Designing a nanobody against Branchiostoma acylphosphatase

The target is acylphosphatase from Branchiostoma, possibly one domain of it: MRYKYVGGLSTLLLCLLMGLTASKDQPPEEQQCVAMPNLVSVEYEIHGNVQGVFFRAYTEEQASRLGLVGWVRNTRRGTVDGVVQGRREQVKQMKQWLEFTGSPMSRIERATFRNEKDISKLDFDRFKITY

The binder starts as this nanobody (VHH): QVQLVESGGGSAQPGGSLRLSCAVSGSTGSNNYMGWFRQAPGKQRELVARIRVRGDETNYADSVKGRFTISRDNGWNTVYLQSNSLKPEDSAVYYCNVNLYLPDDDTHYNYWGQGTQVTVSS

Backbone model:
Amino acid sequence: MRYKYVGGLSTLLLCLLMGLTASKDQPPEEQQCVAMPNLVSVEYEIHGNVQGVFFRAYTEEQASRLGLVGWVRNTRRGTVDGVVQGRREQVKQMKQWLEFTGSPMSRIERATFRNEKDISKLDFDRFKITY
Amino acid sequence: QVQLVESGGGSAQPGGSLRLSCAVSGSTGSNNYMGWFRQAPGKQRELVARIRVRGDETNYADSVKGRFTISRDNGWNTVYLQSNSLKPEDSAVYYCNVNLYLPDDDTHYNYWGQGTQVTVSS
């Protein structure tokens, strides 16, 4: 029997999953669909031609479009770094955007993603540019 | 050091075809993707197609599925994009990309070509 992977995230989906906390027995086929963590946090740092090209503004726009929270800044090293949090699928899309796309005038040469982990709640109320 | 040189861009009529080539020199290792991105003026760069070096798994943007085909030679010295049934919205600069993940430092590296222009008349 294959096991579904279970993360440490507590969500309404977990309440529906396997009837763990559902006193109503919301069963059936629907309950089998989610054992995965719902929220993820990841730290990032992006190297390349990424400062002076509106990278932070486009990052804020993209994160907001995906419903993600966190922050982004320019560093003294000439990089852009930050934190992004949200649903796993949207964080995955954001990582792809940070790795390959960026702002129109940017050139992304390296992307580092660190401390990726499941979280039980968001630590930010929106995505912001910081300084 | 990895070097990428694109060729095969140019002008086409709607419904026409172009075959893009990317010559890859230098060692890329075995745990990477090779592919094509494109960028129209004023727009963000987008994935067109990529192929994983191990296993030949491919991914395509929805806008090109069924019309474009990514392929490679046996030695991974050249990656191709066969672009059929071209449309004006396919007009862009097309960039070859090699993406390498190095788990020891959690870093994704990108190597980019200089780009080749594709123009489909409207």

The site spans helical target residues (Y58, W97, E99, F100, T101), loop residues (G102, P104) and a strand from R107 to F113. The binder's CDR3 loop runs along that strand, with D106, H108 and N110 pairing backbone to backbone with target F113, A111 and E109. From the binder's framework, F37 and W112 rest against target F100, while Q39 and Q44 hydrogen-bond to the target's P104 backbone and W97, respectively.

Numbering is sequential along each chain, with no antibody scheme, and all replacements are in the binder. Every structure here is modeled, and every verdict on binding is a prediction from scoring a modeled interface, not a measurement. Each design is built from and compared with the baseline, the best design so far.

1. Q: How does N99→D in CDR3 fare? A: It comes out far behind in the prediction. Binder N99 hydrogen-bonds to target E99 and lies against target F100, whereas the new design has no reliable placement. Aspartate keeps the shape but trades a hydrogen-bond donor for a negative charge, which probably repels the glutamate.

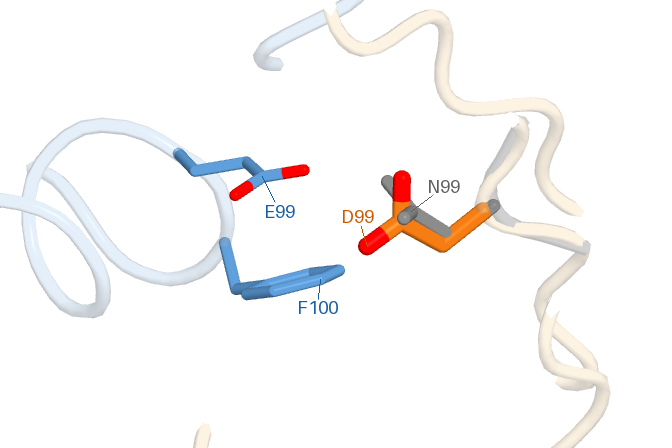
N99→D beside target E99 and F100, with the old side chain gray, the new one orange and target residues blue. The close-ups each come from a single predicted structure, whose polar contacts are dashed; the text counts only contacts that most of the models share.

2. Q: What comes of N97→F + H108→L, both in CDR3? A: By the score, this design is far inferior, and its position on the target is uncertain. Binder N97 only grazes target F100, but H108 hydrogen-bonds to target E99 and leans on target F113. Leucine's side chain cannot make that bond, a plausible cost, though the bulky phenylalanine may also contribute.

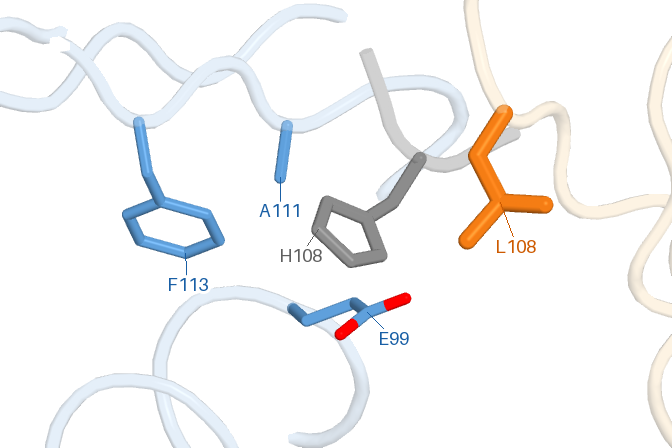
H108→L with target E99, A111 and F113.

3. Q: And D56→S + H108→S, in CDR2 and CDR3? A: The prediction puts the pair far behind, with no dependable complex. Binder D56 has no lasting contact with the target. Serine at 108 gives up the ring that meets target F113, yet could in principle still bond to target E99. The contacts do not settle why this combination suffers.

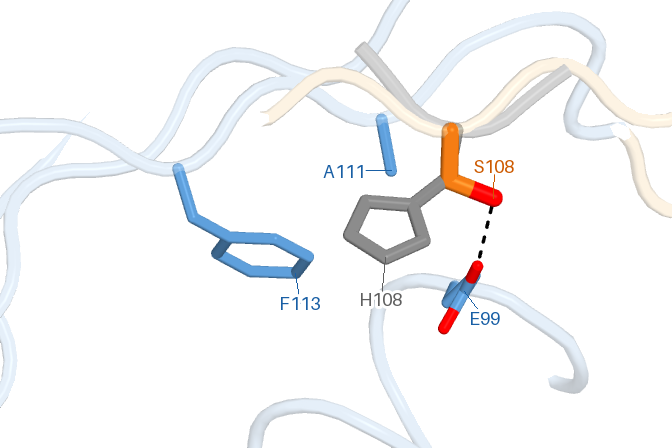
H108→S near target E99, A111 and F113.

4. Q: Where does T107→R + N110→T leave the design? A: Far behind in the prediction, without a trustworthy pose. Binder T107 lies against target R110, so arginine would bring like charges together. Binder N110 hydrogen-bonds to the backbone of target E99 and I108, a bridge that the shorter, branched threonine may not span. Either replacement could be responsible.

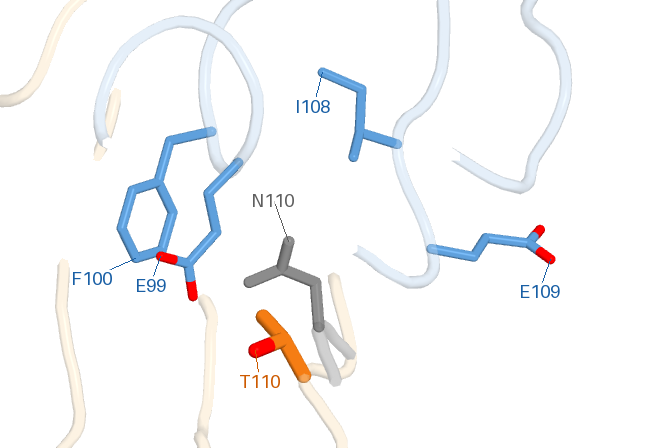
N110→T among target E99, F100, I108 and E109.

5. Q: What happens with N99→S + D106→G + Y109→L + N110→S in CDR3? A: The result is greatly inferior by the score and cannot be placed reliably. The serines shorten both asparagines that reach target E99 and F100, leucine removes the aromatic ring against target R110, and glycine loosens the backbone opposite target F113. Their separate effects cannot be read from this design.

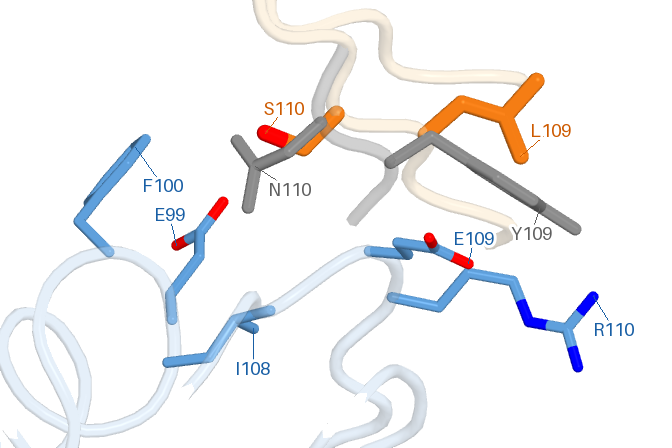
N110→S and Y109→L with target E99, F100, I108, E109 and R110.

6. Q: How about N97→K + D106→L + T107→S + H108→T? A: This design trails far behind in the prediction, and no clear pose emerges. Three consecutive replacements alter the binder segment facing target R110 to F113, and lysine adds a charge near target F100. Serine keeps a hydroxyl for target T112 but lacks threonine's strand-favoring branch. Disturbed strand pairing is one possible reason.

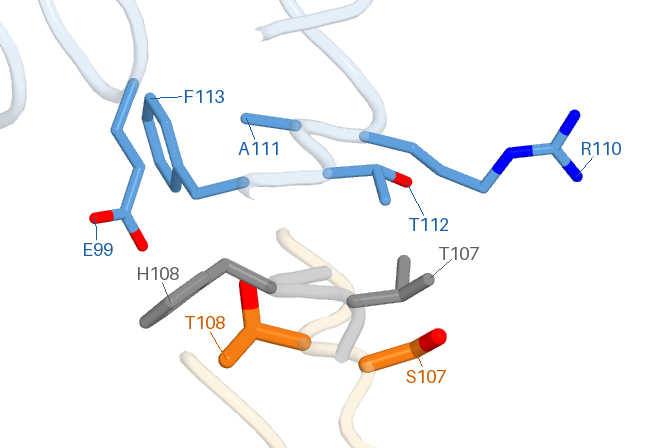
H108→T and T107→S beside target E99 and R110 to F113.

7. Q: What does T107→N + Y109→F do? A: It makes the design far inferior by the score, with its placement unresolved. Both original binder residues press against target R110, and T107 also hydrogen-bonds to target T112. Asparagine generally suits strands less well than threonine, and phenylalanine lacks tyrosine's hydroxyl. Either modest difference might matter.

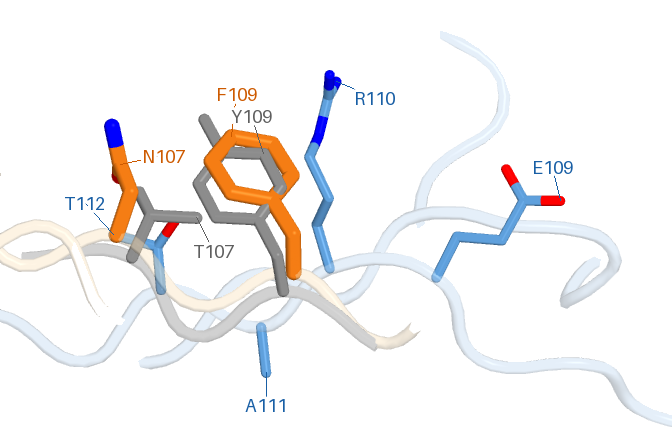
T107→N and Y109→F along target E109 to T112.

8. Q: How does H108→N fare alone? A: It lands far behind in the prediction, lacking a convincing complex. Binder H108 touches target E99 and F113 while its backbone pairs with target A111. Asparagine can also donate a hydrogen bond, so polarity alone seems insufficient. Donor geometry or backbone preference may count too.

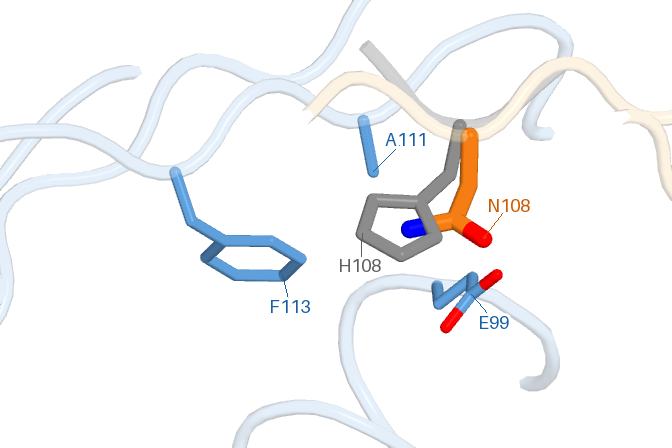
H108→N facing target E99, A111 and F113.

9. Q: What follows from N97→E + D105→Q + T107→Q + N110→G? A: The score rates it far inferior, and the model finds no firm pose. Binder N97 and D105 only brush the target, though glutamate at 97 adds charge near target F100. Likelier costs are losing the amide that bridges the backbone of target E99 and I108, or the threonine that bonds to target T112.

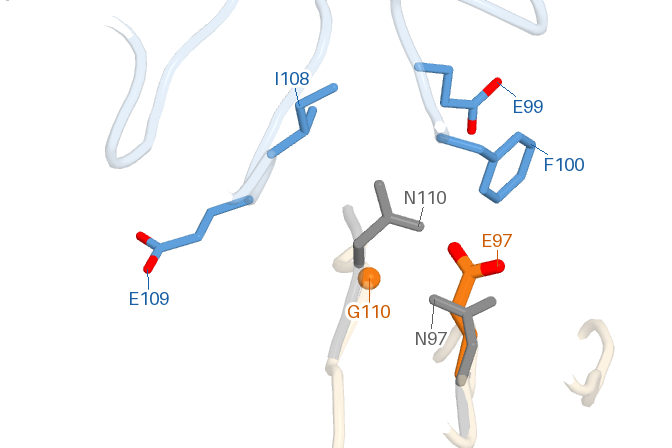
N110→G and N97→E with target E99, F100, I108 and E109.

10. Q: And H108→L by itself? A: It comes out far behind in the prediction, again with uncertain placement. Leucine is therefore enough to cause a large loss without the phenylalanine of design 2. A nonpolar side chain probably makes a poor neighbor for the charged target E99, which histidine supplies with a hydrogen bond.

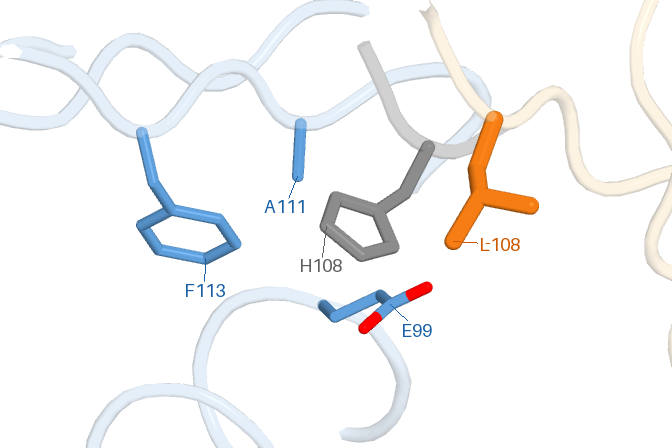
H108→L next to target E99, A111 and F113.

11. Q: What is the effect of R50→P + N110→H, in CDR2 and CDR3? A: The design is far inferior by the score, with no credible pose. Binder R50 scarcely meets target F100, but proline could distort the nanobody's own backbone. Histidine may also be too bulky where binder N110 fits against target F100 and E109.

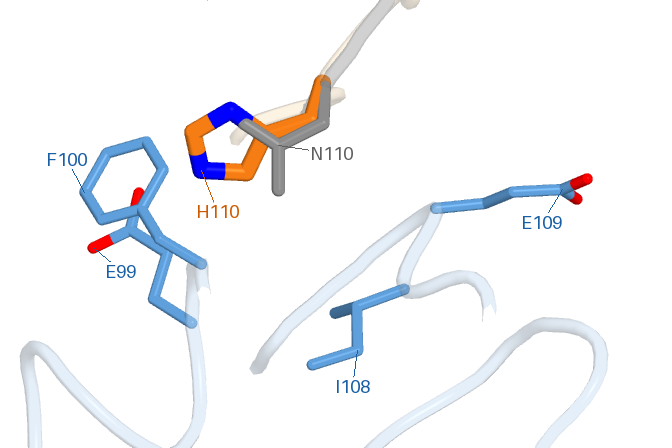
N110→H amid target E99, F100, I108 and E109.

12. Q: How does R50→L + D106→W compare? A: It falls far behind in the prediction, and its contacts cannot be assigned. Binder D106 bonds to target F113 through the backbone, which tryptophan could also do. The large ring may crowd the loop, or leucine may upset the surroundings of binder position 50. The starting design is still the baseline.

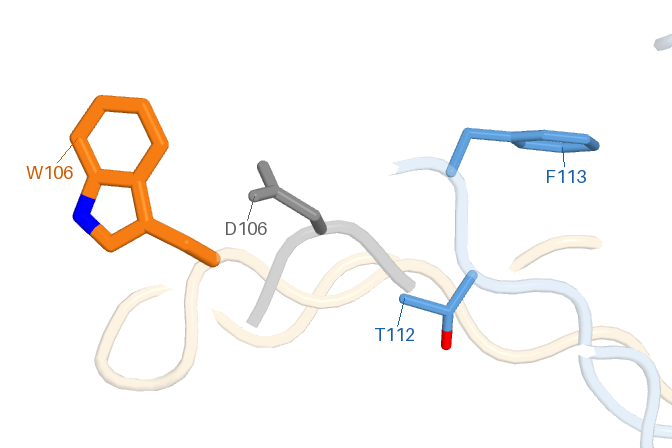
D106→W beside target T112 and F113.

13. Q: What about D106→G alone? A: It comes out ahead in the prediction and becomes the baseline. Binder G106 makes the same backbone hydrogen bond to target F113 as aspartate, so no new contact there explains the gain. Glycine may let the loop bend with less strain, or shedding the charge may help. The loss in design 5 thus seems to depend on its other replacements.

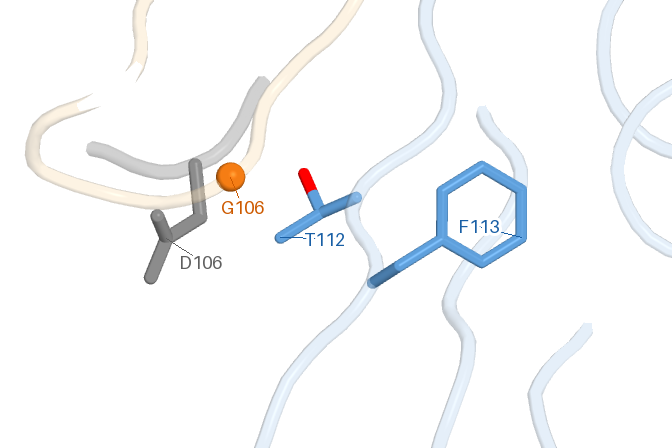
D106→G beside target T112 and F113.

14. Q: Where does N99→D + G106→I + T107→S + H108→Q stand? A: By the score it is far inferior, with no settled pose, so G106 stays. The design repeats the aspartate beside target E99 that is costly alone in design 1. It also changes another partner of that glutamate, binder H108, and puts a branched residue opposite target F113, either of which could add to the loss.

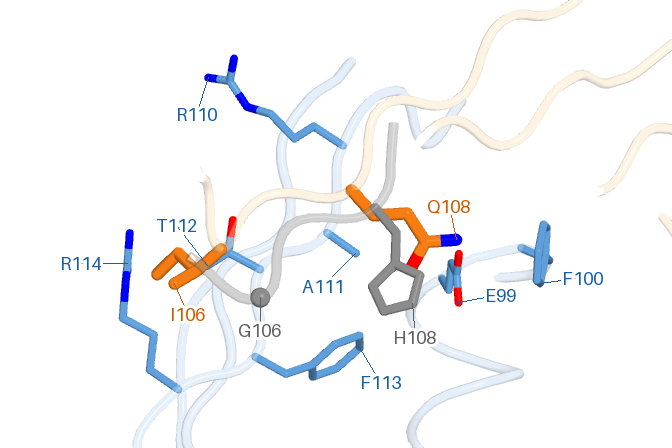
H108→Q and G106→I with target E99, F100 and R110 to R114.

15. Q: What results from R50→P + Y109→W? A: The prediction leaves it far behind and cannot position it reliably. Tryptophan might stack on target R110 as binder Y109 does, but it needs more room. Proline carries the same structural risk as in design 11, so the larger ring cannot be singled out.

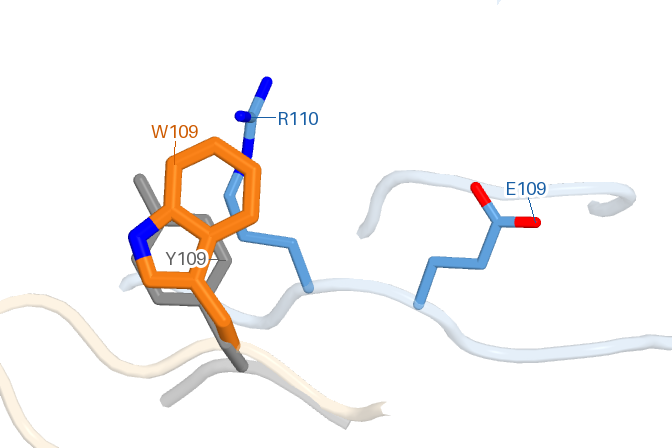
Y109→W near target E109 and R110.

16. Q: How does D105→T + H108→S turn out? A: It is superior by the score, and both replacements join the baseline. Binder S108 keeps the hydrogen bond and packing with target E99 and the backbone pairing with target A111, but no longer leans on target F113. Binder T105 skims target T112 and F113, losing aspartate's faint contact with target R114. Serine also appears in design 3, so context seems to matter: here it accompanies binder T105, G106 and an unchanged D56. Neither replacement earns the credit alone.

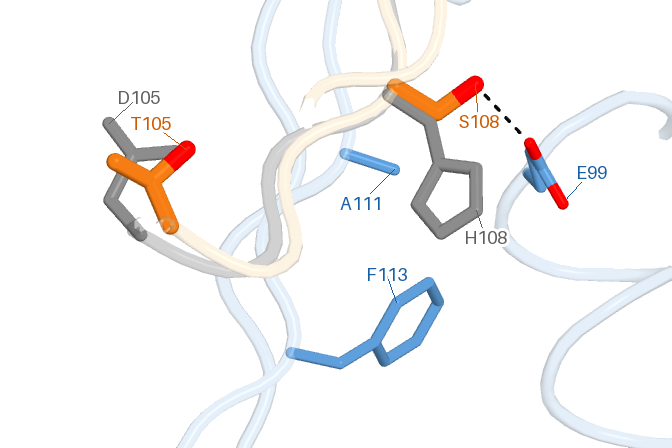
H108→S and D105→T with target E99, A111 and F113.

17. Q: What comes of S30→G + N31→D + M34→L + L100→R, in CDR1 and CDR3? A: This design comes out ahead in the prediction, and all four replacements are kept. None of these binder positions holds a lasting contact with the target before or after, so the contacts do not explain the gain. An indirect effect on loop shape is possible.

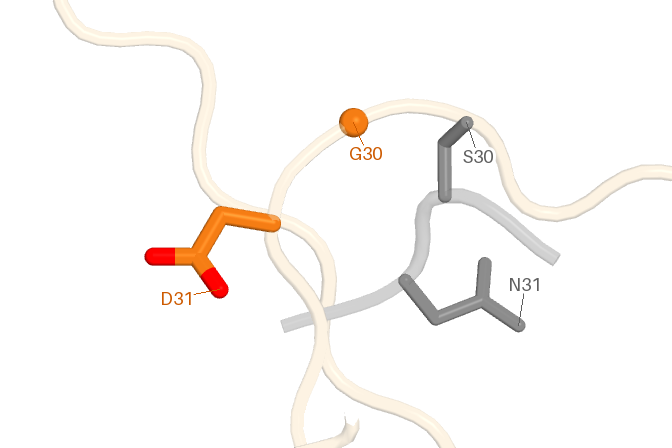
S30→G and N31→D, with no target residue close enough to be drawn.

Design 17 is the best overall and is far superior to the start by the score. It carries S30→G + N31→D + M34→L + L100→R + D105→T + D106→G + H108→S.

Its sequence is: QVQLVESGGGSAQPGGSLRLSCAVSGSTGGDNYLGWFRQAPGKQRELVARIRVRGDETNYADSVKGRFTISRDNGWNTVYLQSNSLKPEDSAVYYCNVNRYLPDTGTSYNYWGQGTQVTVSS

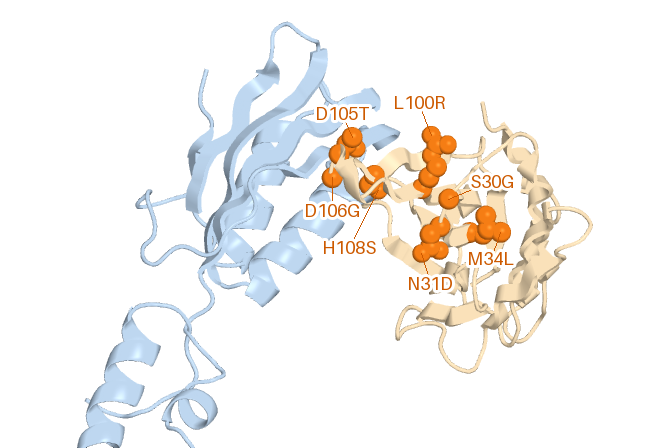
The whole final complex, with the target pale blue, the binder pale orange and side chains that differ from the start as orange spheres.

What does this target want from a binder? The predictions favor a CDR3 that pairs with the target strand, supported by the framework. In the confidently modeled final complex, binder G106, S108 and N110 make backbone bonds to target F113, A111 and E109. Binder F37 rests on target F100, Q39 and Q44 hold target P104 and W97, and the R45 backbone bonds to target T101. Binder W112 now lies against target R107 while still bonding to the target I108 backbone. These framework positions are never varied, so their preferences are untested.

Around target E99, the predictions favor well-placed hydrogen-bond donors: asparagine at binder 99 and 110, and at 108 either histidine or, alongside T105 and G106, serine. They favor glycine at binder 106, the only gain traced to a single replacement. They also favor keeping binder T107 and Y109 against target R110, although these two, like binder N110, are only ever replaced in combination.

The clearest things to avoid, by the predictions, are aspartate at binder 99 and leucine or asparagine at 108, each a large loss alone in the starting design. Bulky hydrophobic residues at binder 106 and replacements of binder R50 also look unfavorable, with less certainty because other changes always accompany them.